Reading an antibody interface on a putative anti-sigma B factor antagonist

The surface in front of us runs from a largely hydrophobic patch of helices, across an exposed strand edge, to some polar loops. It belongs to a putative anti-sigma B factor antagonist from Pseudoalteromonas, possibly one domain of the protein, and an antibody Fv covers it. Every structure here is computed, and every effect on binding comes from calculation rather than experiment.

The target: MTQLNFEQGAPDEFVLSGELSHETVAAIEFSKKFKLNDVNRIIFDLSAISRVDTAGLAWLIHTLSELQQQEIHLTLRNVPEQLQKLMQLVQVSQLFE

The starting Fv: VH: QVQLVQSGAEVKKPGSSVKVSCKASGGSFSFNEFSWVRQAPGQGLEWMGWIDSKDGKTNYAQKFQGRVIITADESSNTAYMELNSLKSEDTAVYYCAKVVPLIKFSGNDIDLDYILIWGQGTMVTVSS VL: DIVLTQTPLSLPVSLGDQASISCRSSQSLLDRNGNNNLHWYLQKPGQSPKLLIYKASNRLSGVPDRFSGSGSGTDFTLKISRVEAEDLGVYFCSQDRIKGPYTFGAGTKLELK

Here is the predicted structure of the unmutated complex.
């Protein structure tokens, strides 16, 4: 089954598993799904993510925007190579000529 | 690169209104926030307000409350700033600005931050 | 509103000089993540502001290493180790510690003697 699952370890740590894709992210708003009181930073551990596409990337950026409004920093840990490459392309396309 | 392209310069009479557009293009993944900032000739920068283009929520600087209307069209990624009841002291360059992500890489980890990018500015001259 | 006070307002230099610009905030810009929400821009005549330093000390990619930012809380400094002709213009500090209103310093004009 194509899914995206969140397993919360510590109050600020979430292990994400499954897919970050157009098939999994459309109905998910992270900040509404989890109570984030008293945290300054959220860690997403992506070691169990099997597939990432541009919709998954867009979801991460939207989630960053929501967390930033609450003064919560987002760190991605163990980022799959696919996502690293997509984010490098986004940064180059946004900031450099 | 993300670019903010604003509408062209305008000359207006006192008591009239002006509406400036700001279209974001390039770059695929930016935040929904647009801000408007103006700069009178020889003066500093003055924040006017912002809008979240997805839900339409706005926040206006107290000085402009009641005279400024900021709107957005999410489908065209365009924000608008309308300033009513223009006076000669409203003569300024009007800038839009947009929050974009700043991606910081460290080994297999990524920290996500943000910065503000600016449009080219729109000169609005209010004269009788 | 958070007031940002820049000094000096005018800074005449010769090329090759070191330049130092101060920005003082009426309230602490330090957030709960330990970041100072103070940013430095350069505006050249007829141009929009261009970001140089974000969160007090982080140089944006592509900004020469002769630019450095320092400070915390309420007192911040921008330094240029060796001024070049392309560095001339007006420098602004800005804050976004409080979202709405964002506020700006009055500017420091870096100009030739």
């Amino acid at each position: 089954m194509t899914q995206l699952n969140f397993e919360q370890g510590a109050p600020d740590e979430f292990v994400l598993s499954g897919e970050l894709s157009h098939e999994t992210v459309a109905a998910i708003e992270f900040s509404k799904k989890f109570k984030l009181n008293d945290v300054n930073r959220i860690i997403f551990d992506l070691s169990a993510i099997s597939r990432v596409d541009t919709a998954g990337l867009a979801w991460l950026i939207h989630t960053l925007s929501e967390l930033q409004q609450q003064e919560i920093h987002l760190t991605l840990r163990n980022v799959p190579e696919q996502l690293q490459k997509l984010m490098q392309l986004v940064q180059v396309s946004q900031l450099f000529e | 690169q993300v670019q903010l392209v604003q509408s062209g310069a305008e000359v207006k009479k006192p008591g009239s209104s002006v509406k400036v557009s700001c279209k974001a293009s390039g770059g695929s993944f930016s935040f929904n926030e647009f801000s408007w900032v103006r700069q009178a000739p020889g003066q500093g920068l003055e924040w006017m307000g912002w809008i979240d283009s997805k839900d339409g929520k706005t926040n206006y600087a107290q000085k402009f409350q009641g005279r400024v209307i900021i709107t957005a069209d999410e489908s065209s990624n365009t924000a608008y700033m309308e300033l009513n009841s223009l006076k000669s002291e409203d003569t300024a360059v009007y800038y839009c600005a947009k929050v974009v992500p700043l991606i910081k890489f460290s080994g297999n980890d990524i920290d996500l931050d943000y910065i503000l990018i600016w449009g080219q500015g729109t000169m609005v001259t209010v004269s009788s | 509103d958070i007031v940002l006070t820049q000094t000096p307002l005018s800074l005449p230099v010769s090329l090759g000089d070191q330049a130092s610009i101060s920005c003082r905030s009426s309230q602490s810009l330090l957030d709960r993540n330990g970041n100072n929400n103070l940013h430095w821009y350069l505006q050249k005549p007829g141009q929009s502001p261009k970001l140089l330093i974000y969160k007090a000390s982080n140089r944006l990619s592509g900004v020469p290493d002769r630019f450095s930012g320092s400070g915390s809380g309420t007192d911040f400094t921008l330094k240029i180790s060796r001024v070049e002709a392309e560095d001339l213009g007006v420098y602004f500090c800005s804050q976004d510690r409080i979202k709405g209103p964002y506020t700006f310093g009055a500017g420091t004009k870096l100009e030739l003697k």

Antibody residues carry HC or LC, for heavy or light chain, and are numbered sequentially along each chain; residues without a prefix are the target's. At the outset, HC CDR-H1 lies on the helix around Ile61, HC CDR-H3 reaches Met87 and pairs with the strand from Leu74 to Leu76, and the LC meets the loops near Asn40 and Glu71. Each step alters the incumbent, our best design so far.

1. Suppose I claim that HC Phe105→Tyr with HC Asp109→Leu makes a better binder than the incumbent. Agree or disagree? Disagree; it is predicted to bind worse. Both sit in CDR-H3. The phenylalanine rests against Met87 and Gln88, whereas the tyrosine only grazes them. The leucine keeps contact with Arg77 and adds Thr75, but cannot make the aspartate's hydrogen bond to the Asn78 backbone. Either loss could be responsible.

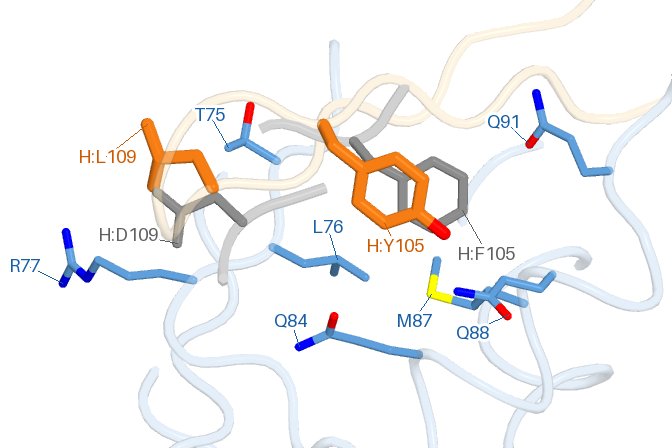
HC Phe105→Tyr and HC Asp109→Leu near Arg77, Met87 and Gln88, with old side chains gray, new ones orange and target residues blue. These views use one predicted model apiece and draw its polar contacts as dashes; only those that persist from model to model count as bonds in the text.

2. Does LC Asn35→Arg compromise binding? No, the prediction is an improvement. This CDR-L1 asparagine has no lasting contact with the target, but the longer arginine hydrogen-bonds to His73. HC Asp111 and HC Leu112 also gain contacts with that histidine, and LC Ile98 with Gln68. The added reach probably helps secure this end of the strand. We carry the arginine forward.

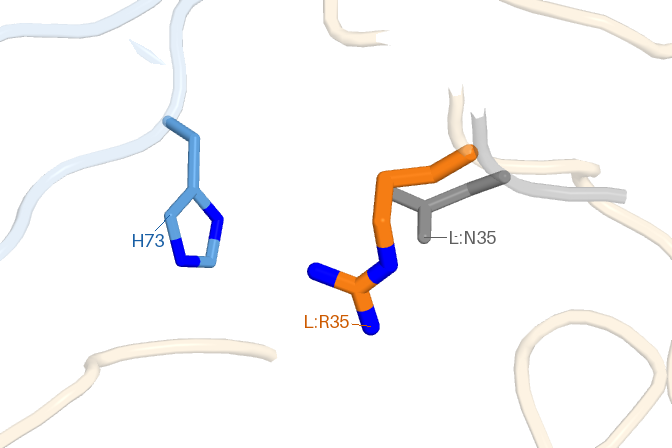
LC Asn35→Arg beside His73.

3. Can you tell me whether HC Tyr114→Phe with LC Ile98→Leu loses or gains affinity? It loses predicted affinity. Without its hydroxyl, the CDR-H3 ring still meets Gln68 and adds Leu64, while the CDR-L3 leucine keeps Gln69 but lets go of Gln68. Nearby, HC Leu112 loses its backbone hydrogen bonds to His73 and Leu74. These conservative changes may cost us by loosening the strand pairing, though we cannot separate them.

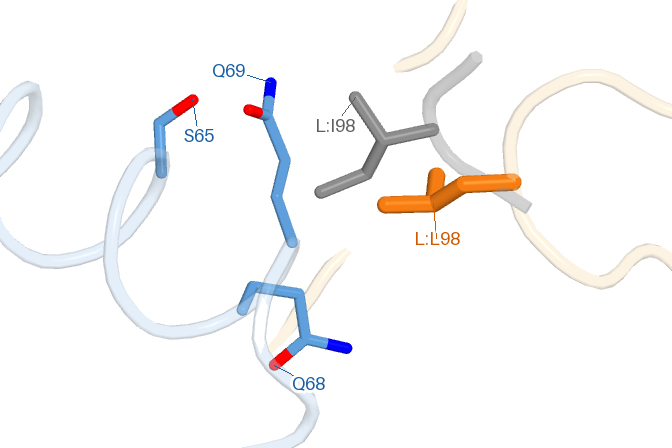
LC Ile98→Leu with Ser65, Gln68 and Gln69.

4. If we make HC Ile103→Leu, do we lose affinity? No, modelled affinity is about the same. The CDR-H3 isoleucine touches Met87, Val90 and Gln91. Leucine gives up Val90 but retains the other two, along with the backbone hydrogen bond to Gln91. This helical patch seems to tolerate a differently branched hydrophobic side chain. The incumbent stays.

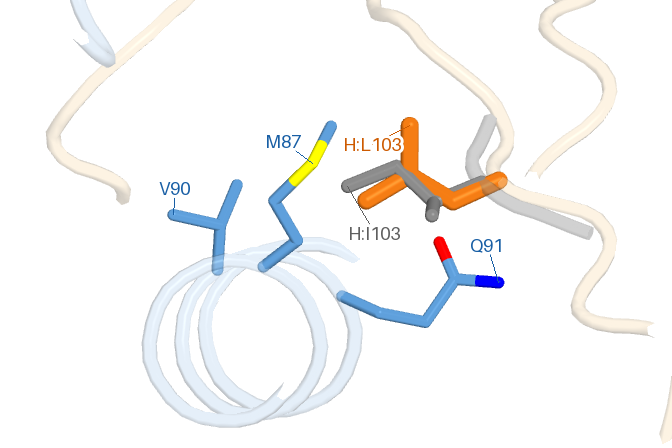
HC Ile103→Leu among Met87, Val90 and Gln91.

5. I put it to you that LC Arg59→Lys improves on the incumbent. Do you agree? You should disagree; the two are predicted to be about equal. Neither side chain at this CDR-L2 position holds a contact with the target, and the positive charge is preserved. HC Ile103 loses its packing with Gln91, and LC Lys99 with Gln69, at no evident cost. We keep the arginine.

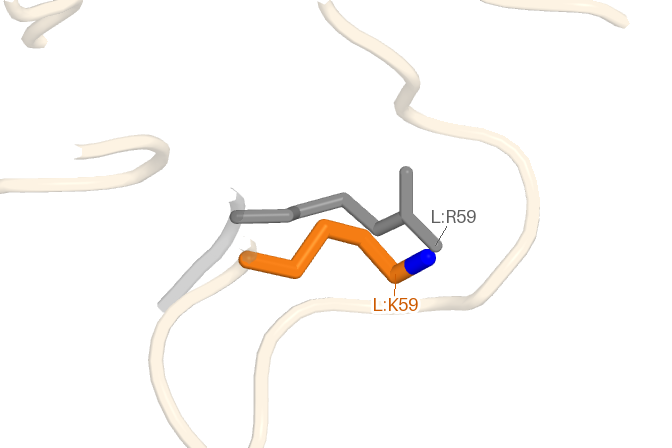
LC Arg59→Lys, with no target residue near enough to draw.

6. Is binding compromised by LC Ser61→Gly? No, it roughly matches the incumbent in the calculation. The CDR-L2 serine lies against Phe96, near the target's C-terminus, and glycine has no side chain to maintain that contact. So small a touch apparently contributes little, and the incumbent stands.

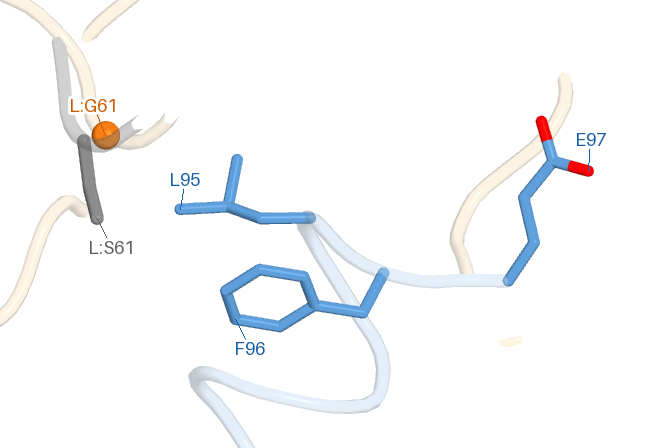
LC Ser61→Gly near Leu95, Phe96 and Glu97.

7. Would you tell me whether HC Asn108→Asp with HC Asp111→Glu gains or loses affinity? The model says it loses. In CDR-H3, the asparagine makes backbone hydrogen bonds with Asn78 and Val79 and another bond to Gln84; the aspartate replacing it only brushes Asn78. The glutamate preserves the hydrogen bonds to His73 and Thr75. HC Asp109 gains a salt bridge with Arg77 but loses its bond to the Asn78 backbone. The broken network is the likelier cause, although neither change is tested alone.

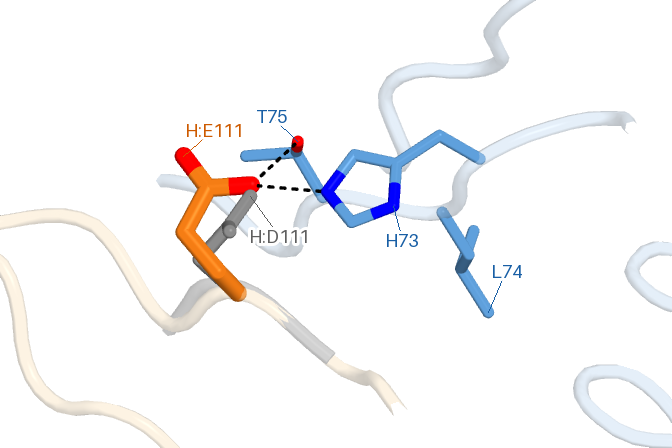
HC Asp111→Glu alongside His73, Leu74 and Thr75.

8. If we make HC Ile103→Phe, does affinity fall? No, we gain predicted affinity. The ring keeps the isoleucine's contacts with Met87, Val90 and Gln91, including the backbone hydrogen bond, and extends to Ile61. HC Ile110 slips off the Leu76 side chain, yet the balance is favorable. Since leucine is neutral here, the benefit plausibly comes from a side chain large enough to bridge two helices. The phenylalanine joins the incumbent.

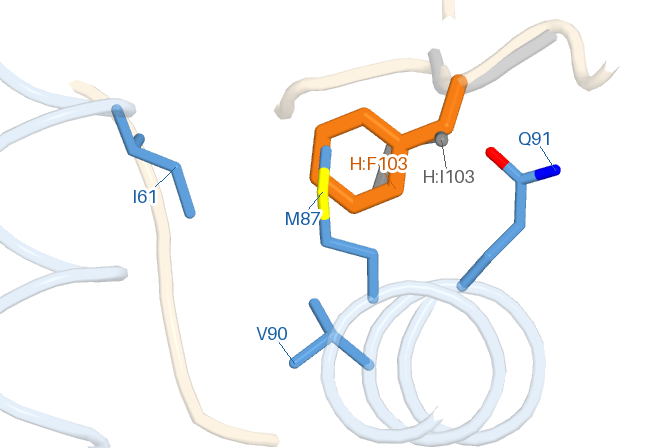
HC Ile103→Phe among Ile61, Met87, Val90 and Gln91.

9. Suppose I say that LC Asp31→Ser with LC Lys99→Tyr makes a better binder. Agree or disagree? Agree; it is predicted to bind better. The CDR-L1 aspartate hardly meets Glu71, whose charge it shares, while the neutral serine hydrogen-bonds to it. LC Asn33 now packs there too. In CDR-L3, tyrosine lies against Gln69, as lysine does. Relief of charge repulsion is an attractive explanation, but the tyrosine may contribute, and we carry both forward.

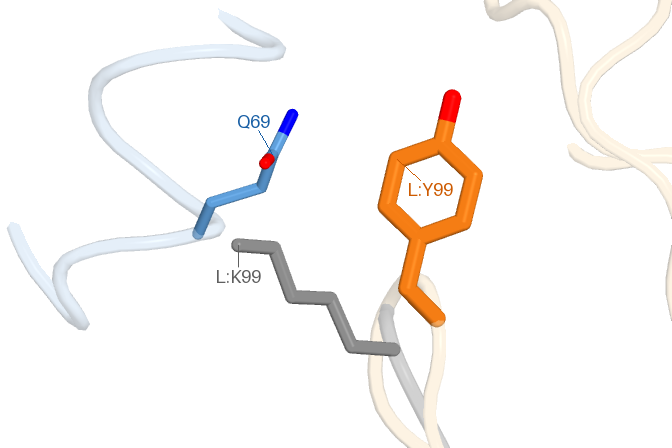
LC Lys99→Tyr next to Gln69.

10. Does HC Phe31→Ser with HC Ile110→Phe compromise binding? Yes, the predicted loss is large. The CDR-H1 ring covers Ile61, Leu64 and Ser65, and serine holds none of them. In CDR-H3, the new phenylalanine retains the isoleucine's backbone pairing with Leu76 and contacts with Val79 and Met87, and adds Gln84. However, HC Asn108 loses its bonds to Val79 and Gln84, and HC Phe105 leaves Met87. We may be uncovering one hydrophobic site while crowding another.

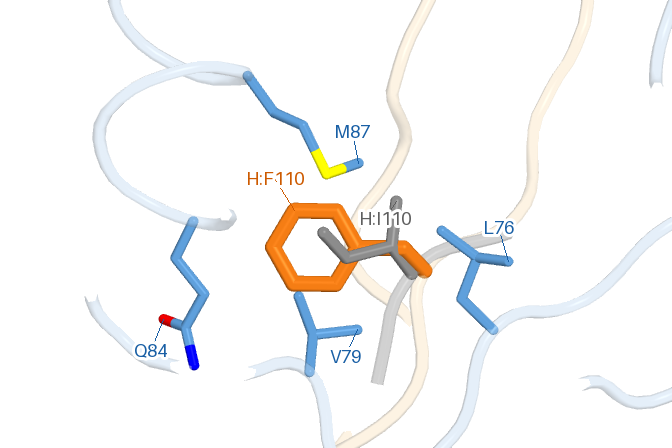
HC Ile110→Phe with Leu76, Val79, Gln84 and Met87.

11. Who can tell me whether HC Phe105→Gly loses or gains affinity? It is computed to lose. Removing the ring leaves this position without its contacts to Met87 and Gln88. The HC N-terminus also loses contacts with Ser93, Phe96 and Glu97, and gains elsewhere, such as HC Phe103 reaching Leu57, do not compensate. As a lone change, this is direct evidence in the model for keeping the phenylalanine, although glycine's flexibility may add to the cost.

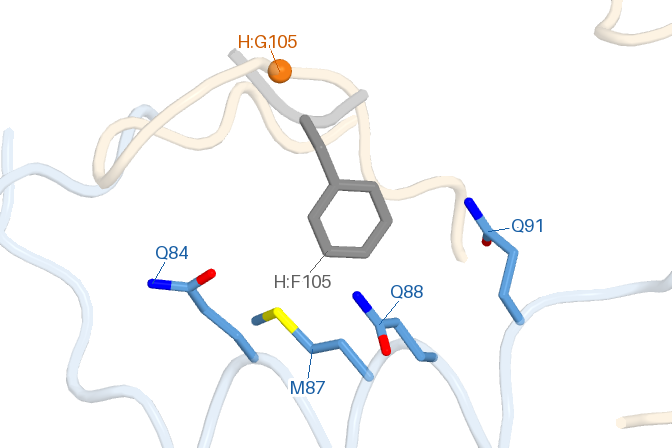
HC Phe105→Gly near Gln84, Met87, Gln88 and Gln91.

12. If we make HC Ser28→Gly, do we give up affinity? No, predicted affinity is essentially kept. Although this CDR-H1 position adjoins the well-packed HC Phe29, neither serine nor glycine engages the target consistently. There seems to be little to lose or gain, so the serine remains.

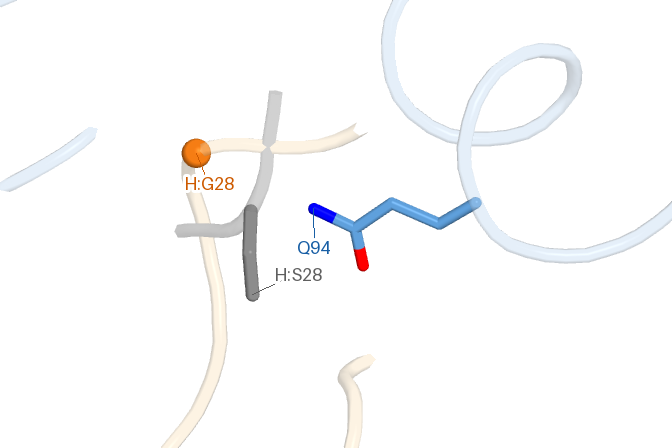
HC Ser28→Gly near Gln94.

13. My claim is that LC Arg32→Lys binds better than the incumbent. Would you agree? Disagree; it is about equal in the model. The CDR-L1 arginine hydrogen-bonds to the backbones of Val39 and Gln70, and also to Asn40 and Glu71. Lysine preserves the first two bonds and one to Asn40, and still lies against Glu71. A long, positive hydrogen-bond donor of either kind appears to suit these loops. We retain the arginine.

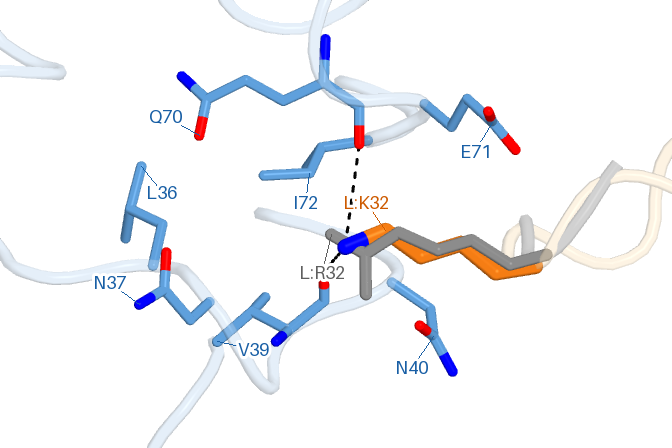
LC Arg32→Lys among Val39, Asn40, Gln70 and Glu71.

14. Does the pairing of HC Phe31→Gly and LC Ile98→Leu harm binding? Yes, it is expected to weaken it. Glycine abandons the ring's contacts with Ile61, Leu64 and Ser65, whereas the leucine this time keeps both Gln68 and Gln69. That points toward the missing ring, but the same leucine appears in the weaker design of step 3, so we cannot clear it.

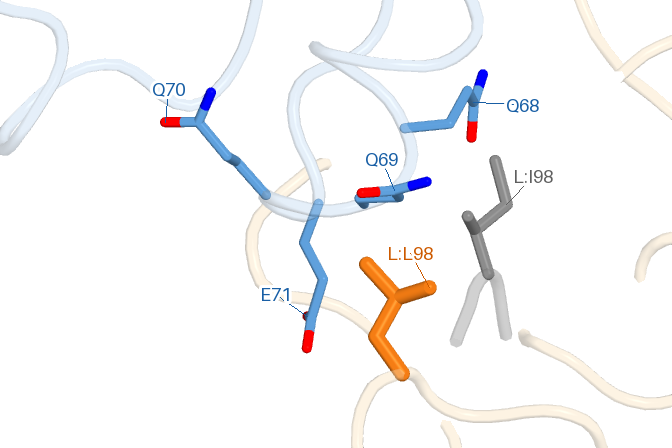
LC Ile98→Leu near Gln68, Gln69 and Glu71, with the old binder overlaid on the new pose.

15. Can anyone say whether HC Ser30→Pro with HC Asp113→Glu gains or loses affinity? Predicted affinity drops. The CDR-H1 serine only skims Ile61, and proline settles against it. The CDR-H3 aspartate makes glancing contact with Leu64, Gln68 and His73, and glutamate packs against His73. These closer contacts do not explain the loss. Proline might strain its loop, but that is conjecture.

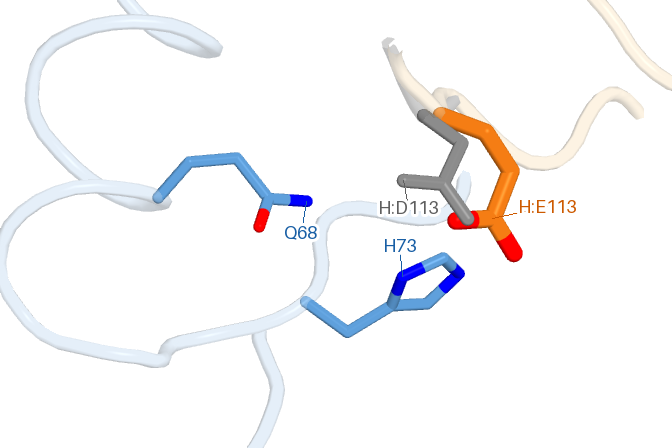
HC Asp113→Glu near Gln68 and His73.

16. If we make HC Leu112→Val and LC Arg32→Pro, do we lose affinity? Yes, modelled affinity falls. The CDR-H3 leucine reaches Leu64, Leu74 and Leu76; the shorter valine keeps the backbone pairing and adds a bond to His73, but of those three leucines packs only against Leu64. Proline, with neither a backbone NH nor a side-chain donor, forfeits all the arginine's hydrogen bonds and merely rests against Asn40. Both losses are credible causes.

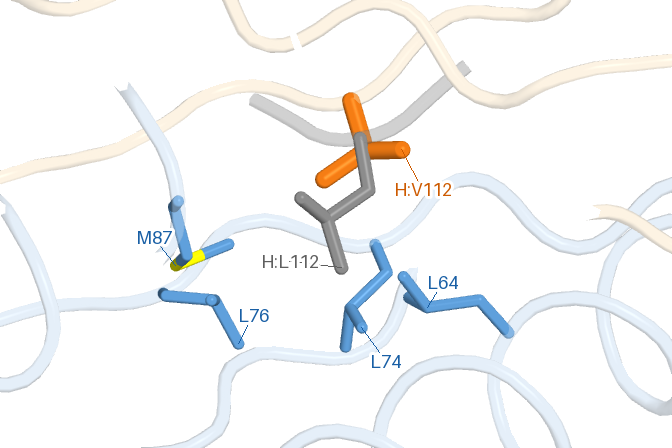
HC Leu112→Val with Leu64, Leu74, Leu76 and Met87.

17. Suppose I claim that HC Phe31→Asn with HC Ile110→Tyr is the better binder. Agree or disagree? Disagree; the prediction is weaker binding. Asparagine scarcely reaches Ile61 and Ser65 and misses Leu64. Tyrosine keeps the isoleucine's contacts and adds Gln84, but HC Phe105 loses Met87 and Gln88, and HC Asn108 its backbone bond with Val79. The resemblance to step 10 suggests that a ring at HC position 110 displaces its neighbors, though both steps also remove HC Phe31.

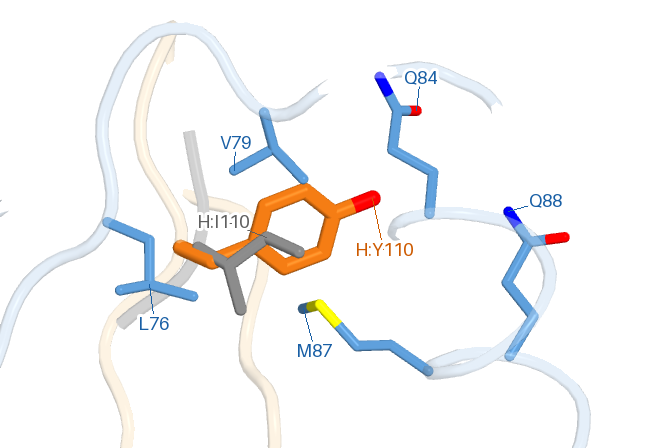
HC Ile110→Tyr with Leu76, Val79, Gln84, Met87 and Gln88.

The best design overall comes from step 9 and carries HC Ile103→Phe, LC Asp31→Ser, LC Asn35→Arg and LC Lys99→Tyr. It is predicted to bind far better than the starting Fv, with a confidently modelled interface.

Its sequence: VH: QVQLVQSGAEVKKPGSSVKVSCKASGGSFSFNEFSWVRQAPGQGLEWMGWIDSKDGKTNYAQKFQGRVIITADESSNTAYMELNSLKSEDTAVYYCAKVVPLFKFSGNDIDLDYILIWGQGTMVTVSS VL: DIVLTQTPLSLPVSLGDQASISCRSSQSLLSRNGRNNLHWYLQKPGQSPKLLIYKASNRLSGVPDRFSGSGSGTDFTLKISRVEAEDLGVYFCSQDRIYGPYTFGAGTKLELK

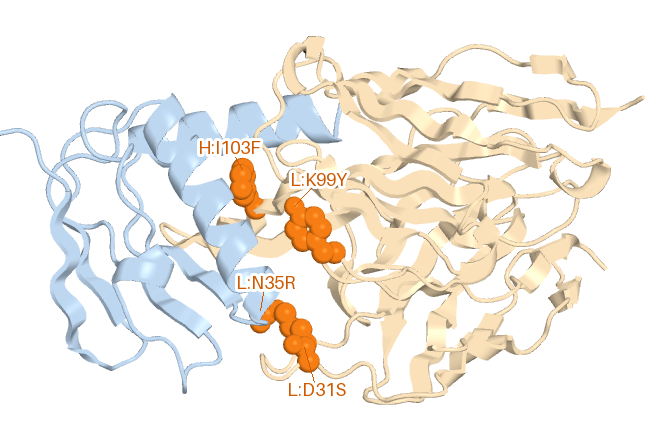
The final complex, with the target pale blue, the binder pale orange and the side chains that differ from the start as orange spheres.

So what does this target want? On its helices, the predictions favor large hydrophobic side chains: HC Phe103 spanning Ile61 and Met87, HC Phe105 on Met87 and Gln88, and probably HC Phe31 over Ile61 and Leu64. HC Phe29 also packs extensively, but is never varied. Along the strand and the loop that follows, they favor intact backbone pairing through HC Asn108, HC Ile110 and HC Leu112, with the aliphatic side chains covering the adjacent hydrophobic residues.

At the polar end, they favor the reach of LC Arg35 toward His73, arginine or lysine at LC position 32, and neutral LC Ser31 by Glu71 together with LC Tyr99 on Gln69. They argue against stripping the ring from HC Phe105 and, less certainly because these changes come in pairs, against shrinking HC Phe31 or HC Leu112, an aromatic at HC position 110, an acid at HC position 108, or proline at LC position 32.